The target is a carbonic anhydrase from Cucujiformia.

Target sequence, possibly a single domain of the protein: MMGVMESVDDERMAVDWGYCEINGPHSWVSKFPDAAGERQSPIDISPVSVTKFHTEERLQWKYEPESSTKLENTGAAWKVGVKGKGSELKGGPLDDEYVLDQFHCHWGETNDKGSEHTIDGEPFAGELHMVHWNSAKYADINEAASNPDGLSVLGVFLKPGKKNDELEKVVKYLDQITHKGDVVEIPESIDPKLLIPKDTGGYYTYHGSLTTPPCSECVIWVVFKEPIEVSDEQLNAFRQIRKYNKNDEICCDANCDGYVKKNFRPTVPIGEREVKECRQ

Starting minibinder: MSRAERILASLREGRAEAFARRAREIQESGGPGSPEARKRMARLVELYEFFEAQYEAAMERLREERRRRRR

Co-folded model of the target and the binder:
Amino acid sequence: MMGVMESVDDERMAVDWGYCEINGPHSWVSKFPDAAGERQSPIDISPVSVTKFHTEERLQWKYEPESSTKLENTGAAWKVGVKGKGSELKGGPLDDEYVLDQFHCHWGETNDKGSEHTIDGEPFAGELHMVHWNSAKYADINEAASNPDGLSVLGVFLKPGKKNDELEKVVKYLDQITHKGDVVEIPESIDPKLLIPKDTGGYYTYHGSLTTPPCSECVIWVVFKEPIEVSDEQLNAFRQIRKYNKNDEICCDANCDGYVKKNFRPTVPIGEREVKECRQ
Amino acid sequence: MSRAERILASLREGRAEAFARRAREIQESGGPGSPEARKRMARLVELYEFFEAQYEAAMERLREERRRRRR
């Protein structure tokens, strides 16, 4: 009998989730059982299979640029925190008003992959997520995340192209959040509206989950059809932040060099779910 | 086996446990053998097989890396 397999529970407890071979998306369900759920994200979106729909109220967002102030390295991504409740999302598929909490991105090692959602099996270079929570029904984002209508996330695909001037307001401070847990206050306003395509082409919407642990099935997804352009230099800057705090360089496997070179979850089976399309 | 390979194998065991629990929940929540329970079980199996394929690919990459390092 080979003894090297004896400490199953100890080995599981010693490894935080991530995107390496040993702690990556396929293993998350070991600690986060919602990852085995029936409404997981991201998914591949097949435009020929969607159901077109119309709403009385258009999807609408109103953001307060001065509220987007805190840039953090989470160890898995950079994240811009939004203060207050003045940045709002409503209409479209939403029955309530939602409040912006934060936005962040997912990317890949190279520009030919990196988005979480895909269109007809094709990824984009990255995907920006604007995370909102239902402040009409719930007291805070943690309570909201326990409910199927708790969050709404706007997904914006990133493709290589021209530099995005609003995104640059984040990118130019990434070297001040090199390590996990690093935080900087951004000294200028960032308007999240300028990170959404002017002509969205419409959007897809479906019920899904957080794409990171705990993978809670609490998200009404809104994925815009049209990408925004970002430069190769901006995408490369995302890849320069590190997974670990300055004092704890614990590589997940032999291929790990400590950089967040990729942080996207592969698409999961859609199951019996319906994806709806709106051209607002 | 390397430490990374052992960790990956142990996480696979936890995944199997989580899927087994989900399967029992599906069987217990509907009438025995109901059409709805069968559809939910089929989707669960599809997801399990999806993760198993990713596990096999990840394990092969770790084995290949171990062989390369010994060169």

Every structure and outcome here is a computed prediction, and no binding was measured.

The first candidate combines L11F, R15M and F50W. In the binder's first helix, Leu11 rests against target Arg12, Ser27 and Ser30, while Arg15 touches target Val29 and hydrogen-bonds to the His26 backbone. In the second helix, Phe50 lies on the target's Thr267–Pro269 loop. The combination is predicted to be beneficial and becomes the baseline. Phe11 keeps the leucine's partners and adds a backbone hydrogen bond to Ser30, Met15 keeps Val29 but gives up the His26 bond, and Trp50 meets target Pro266 and Val268. The larger rings may cover the surface better, but no edit can be credited alone.

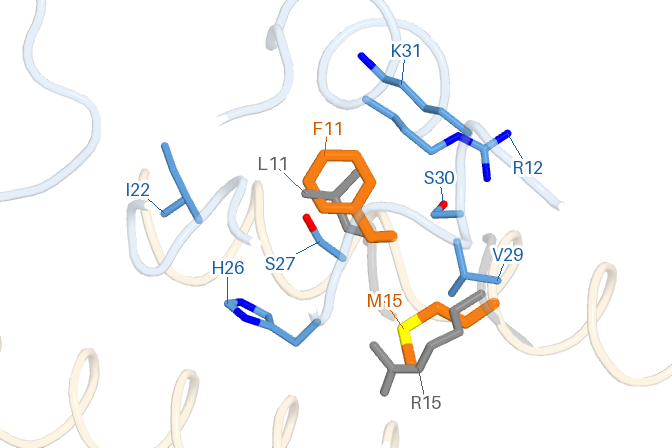
L11F and R15M near target Arg12, His26, Ser27, Val29 and Ser30, with old side chains in gray, new ones in orange and target residues in blue. Here and below, any dashes link polar atoms that lie close in one sampled model; the text goes by what most predictions agree on, which may be fewer bonds.

F11N replaces the ring that sits against target Arg12, Ser27 and Ser30 with a small amide. The predicted effect is neutral, so Phe11 stays. Asn11 touches Ser27 and hydrogen-bonds to the backbone of target Ile22, perhaps making up for the lost packing.

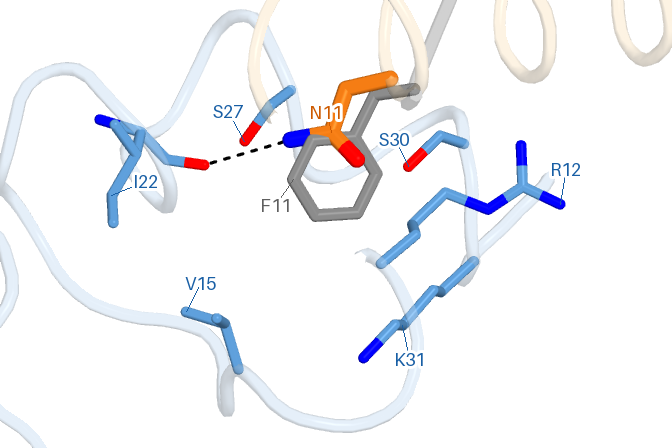
F11N with target Arg12, Ile22, Ser27 and Ser30.

A4G removes a methyl group in the first helix that only grazes target Ile22 and Asp253. This is predicted to be neutral and is not kept. Gly4 still brushes Ile22, and the methyl probably contributed little.

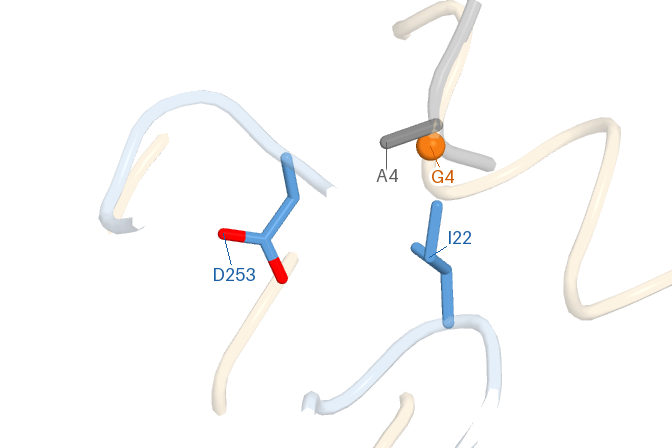
A4G beside target Ile22 and Asp253.

F51Y adds a hydroxyl to a second-helix ring that contacts target His26, Val29 and Ala35. The edit is predicted to be beneficial and joins the baseline. Tyr51 stays against His26 and Val29 while hydrogen-bonding to the Ala35 backbone and to target Arg265. The likely advantage is that the hydroxyl finds polar partners while the ring keeps its seat.

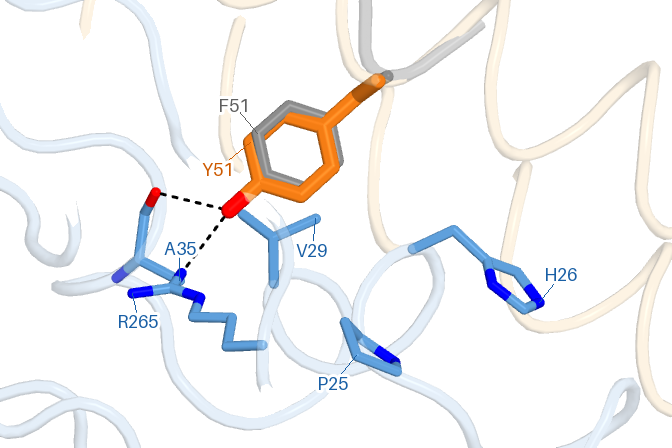
F51Y among target His26, Val29, Ala35 and Arg265.

A53E puts an acid on the second helix, where the alanine has no lasting contact with the target. The prediction is neutral, and the baseline is unchanged. Glu53 finds no partner either, presumably because it faces solvent.

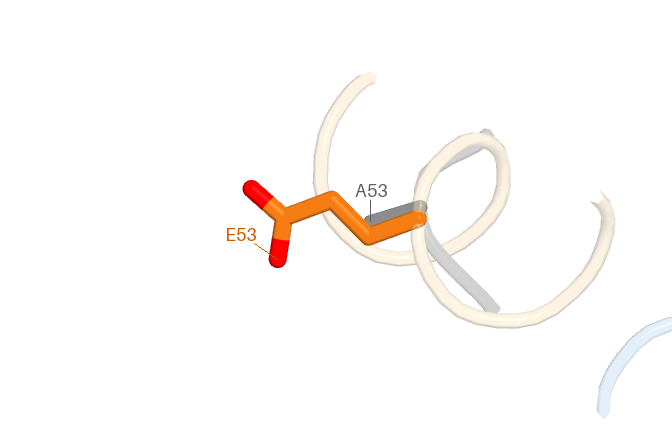
A53E, with no target residue close enough to draw.

In the first helix, I7F swaps a branched side chain touching target Val15 for an aromatic one. It is predicted to be deleterious and is dropped. Phe7 lies against target Met13 and Ile22 instead, while binder Ser10 loses target Val8 and binder Phe11 loses Arg12 and Ile22. The bulkier ring may disturb how its neighbors fit.

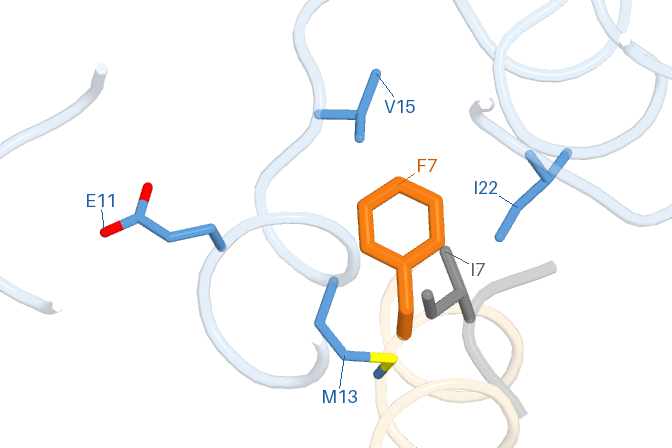
I7F near target Met13, Val15 and Ile22.

F19Y adds a hydroxyl to the first-helix ring that rests on target Val29 and Ala36. This candidate is predicted to be deleterious, so Phe19 remains. Tyr19 holds no consistent contact with the target. The same substitution helped at binder position 51, but this nonpolar patch seems to offer the hydroxyl neither room nor a partner.

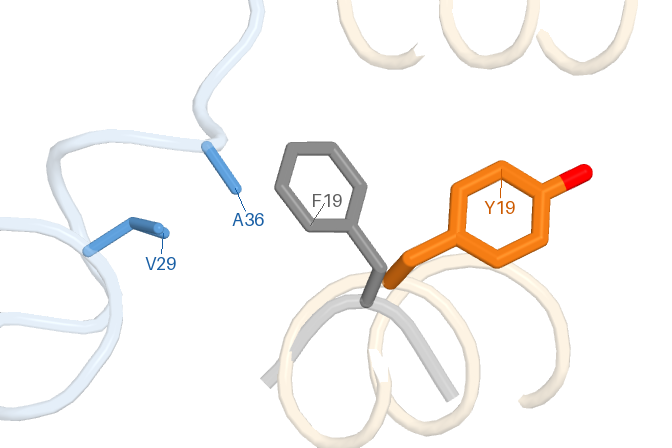
F19Y beside target Val29 and Ala36.

Near the binder's C-terminus, R69K changes a residue that just reaches target Ala254. The exchange is predicted to be neutral and is not adopted. Lys69 keeps both the charge and the marginal contact, so little differs at the interface.

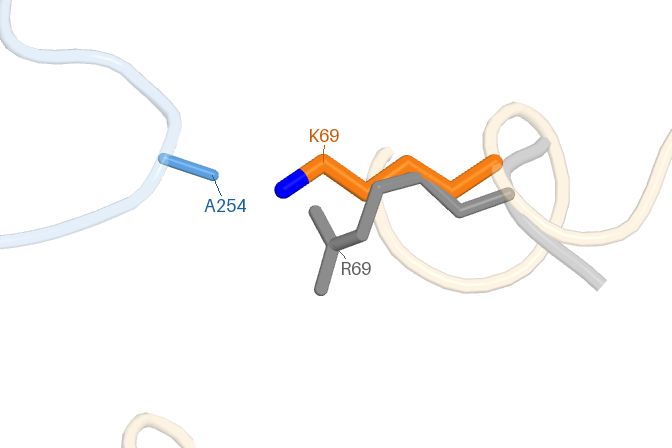
R69K next to target Ala254.

Q54R lengthens a second-helix side chain that only skims target His26 and Pro266. Predicted to be beneficial, it enters the baseline. Arg54 settles against Pro266, probably helped by its longer reach. The first helix also changes: binder Arg3 gains a salt bridge to target Glu11, Ile7 meets target Ile22 and Ala18 meets target Pro33, although Ser10 and Phe11 lose some packing. The gain may therefore be partly indirect.

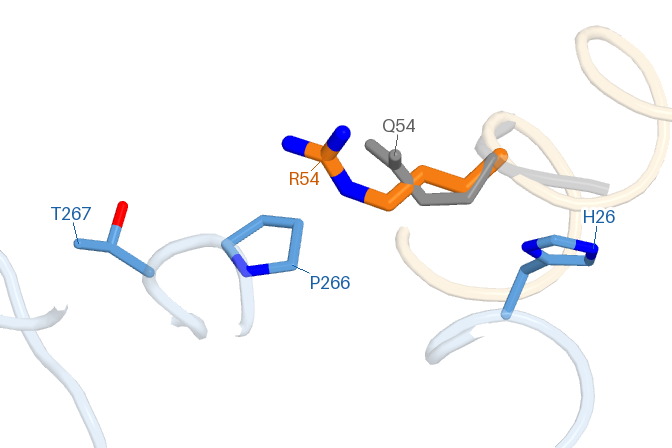
Q54R with target His26, Pro266 and Thr267.

The next candidate carries R3E, R22V and R43A. Binder Arg3 forms a salt bridge with target Glu11, Arg22 pairs with target Asp34 and touches Ala36, and Arg43 pairs with target Glu38 while lying along Gly271 and Glu272. The set is predicted to be strongly deleterious and is discarded. The binder can no longer be placed reliably on the target. Removing these positive charges and putting an acid near Glu11 plausibly spoils the charge match, though the blame cannot be divided among the edits.

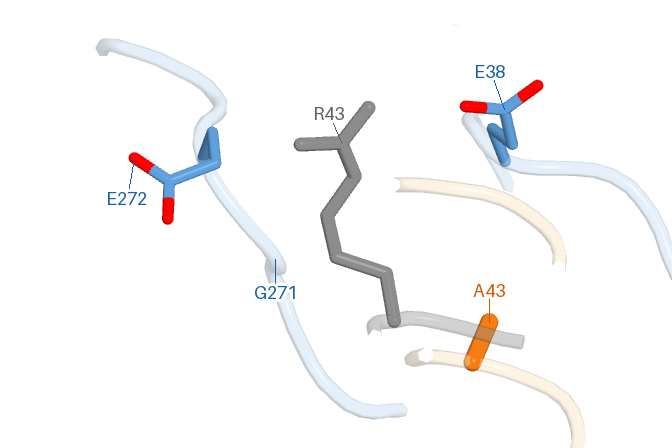
R43A with target Glu38, Gly271 and Glu272, the variant overlaid on the baseline's pose.

W50D substitutes a short acid for the tryptophan, which in the current baseline spans target Pro266 through Pro269 and hydrogen-bonds to the Thr267 backbone. The predicted effect is strongly deleterious, and Trp50 is retained. No dependable binding pose emerges. Both phenylalanine and tryptophan can cover this largely nonpolar loop, whereas aspartate likely leaves it bare and is costly to bury.

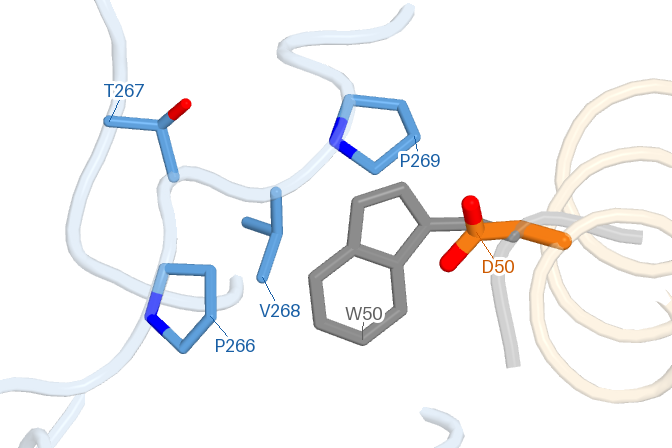
W50D against target Pro266, Thr267, Val268 and Pro269, the variant overlaid on the baseline's pose.

L8W, E13T and A58V come together. Binder Leu8 contacts target Ile22, Glu13 has no persistent partner, and Ala58 sits against target His26. Together they are predicted to be strongly deleterious, and none is kept. Trp8 still touches Ile22, Thr13 remains unengaged, and Val58 meets target Glu21 instead of His26. Binder Phe11 loses its bond to Ser30, Phe19 loses Val29 and Glu46 loses Pro269, despite some new contacts elsewhere. Added bulk may shift the helices, but the responsible edit is unknown.

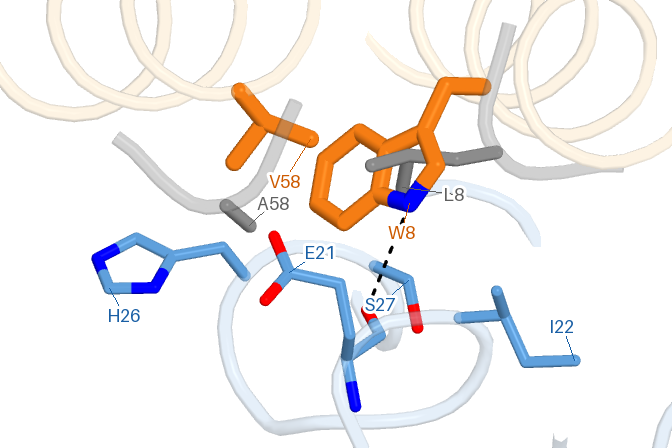
L8W and A58V near target Glu21, Ile22, His26 and Ser27.

R22M alone replaces the arginine that pairs with target Asp34 and touches Ala36. It is predicted to be strongly deleterious, so Arg22 stays. The complex has no trustworthy pose. Methionine is similarly long and flexible but uncharged, which points to the salt bridge as the important feature and fits the earlier result for the set containing R22V.

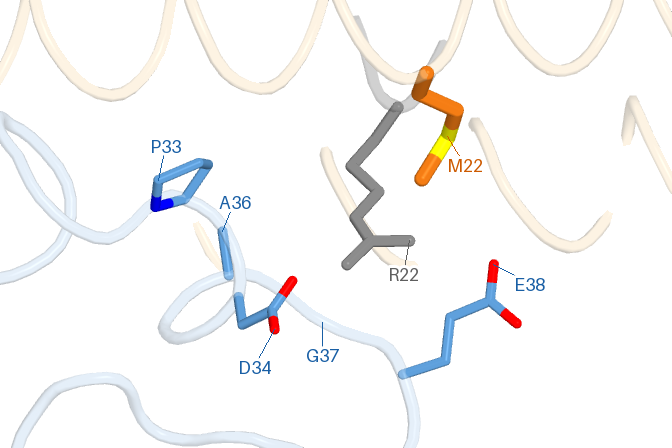
R22M with target Pro33, Asp34 and Ala36.

K39R alters a second-helix lysine that makes no sustained target contact. The change is predicted to be neutral and is not carried forward. Arg39 forms a salt bridge with target Glu272, as does binder Arg43. These pairs may be too exposed to solvent to add much.

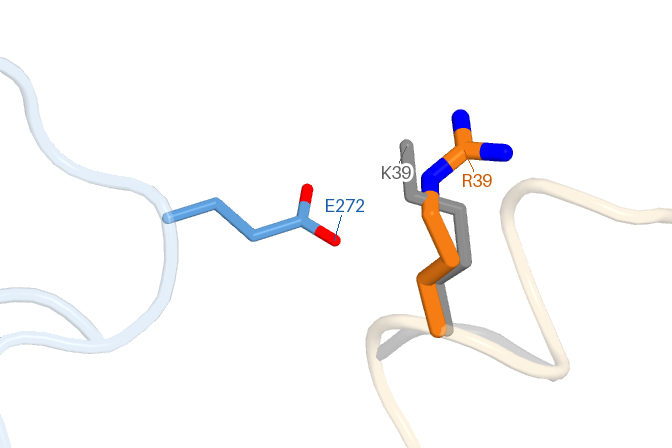
K39R beside target Glu272.

F11Y adds a hydroxyl to the binder residue that now lies against target Arg12, Ser27, Ser30 and Lys31, with a backbone hydrogen bond to Ser30. The outcome is predicted to be neutral, leaving Phe11 in place. Tyr11 hydrogen-bonds to the backbone of target Ala14 but loses Arg12, and binder Arg43 and Arg54 lose Glu38 and Pro266, respectively. As with asparagine, gains and losses appear to cancel.

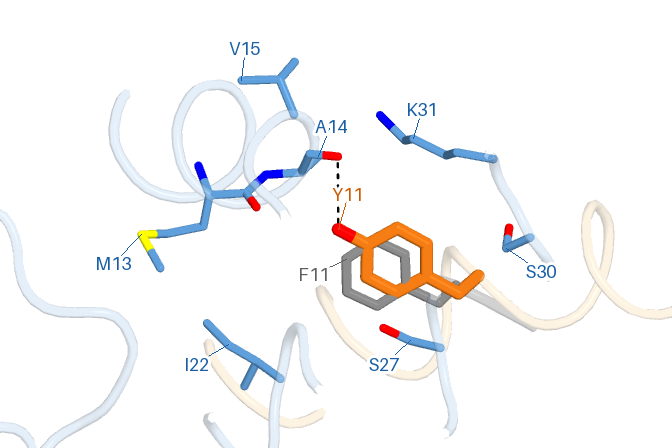
F11Y with target Ala14, Ser27, Ser30 and Lys31.

The best design carries L11F, R15M, F50W, F51Y and Q54R. It is predicted to be a large improvement on the start, with a confidently modelled interface.

Final sequence: MSRAERILASFREGMAEAFARRAREIQESGGPGSPEARKRMARLVELYEWYEARYEAAMERLREERRRRRR

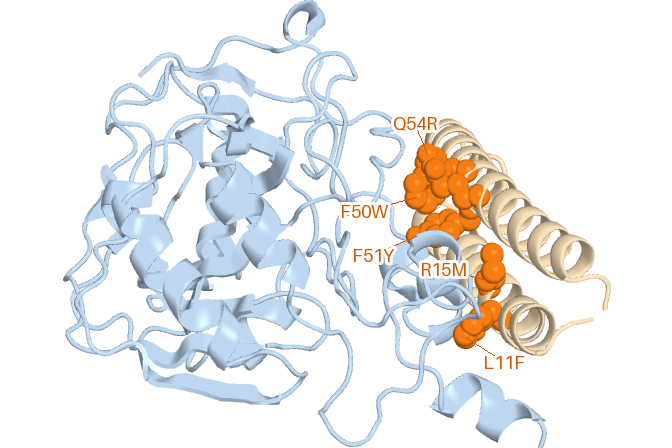
The final complex, with the target in pale blue, the binder in pale orange and the side chains that differ from the start as orange spheres.

Against this target, the predictions favor a binder with an aromatic core flanked by positive charge. Binder position 50 suits a large ring over target Pro266–Pro269, with arginine at 54 reaching Pro266. Position 51 prefers tyrosine, which bonds to target Ala35 and Arg265, while position 19 prefers phenylalanine against target Val29 and Ala36. Arginine at 22, paired with target Asp34, is the best-supported charge contact. Binder Arg3, Arg40, Arg43 and Arg61 also pair with target glutamates, though their individual worth is untested. Position 11 accepts aromatic or small polar side chains, and the edits at 4, 39, 53 and 69 make little difference. The predictions disfavor an acid at 50, loss of the charge at 22, a hydroxyl on the ring at 19 and phenylalanine in place of isoleucine at 7. Extra bulk at 8 and 58 is suspect, but appears only in a combined candidate.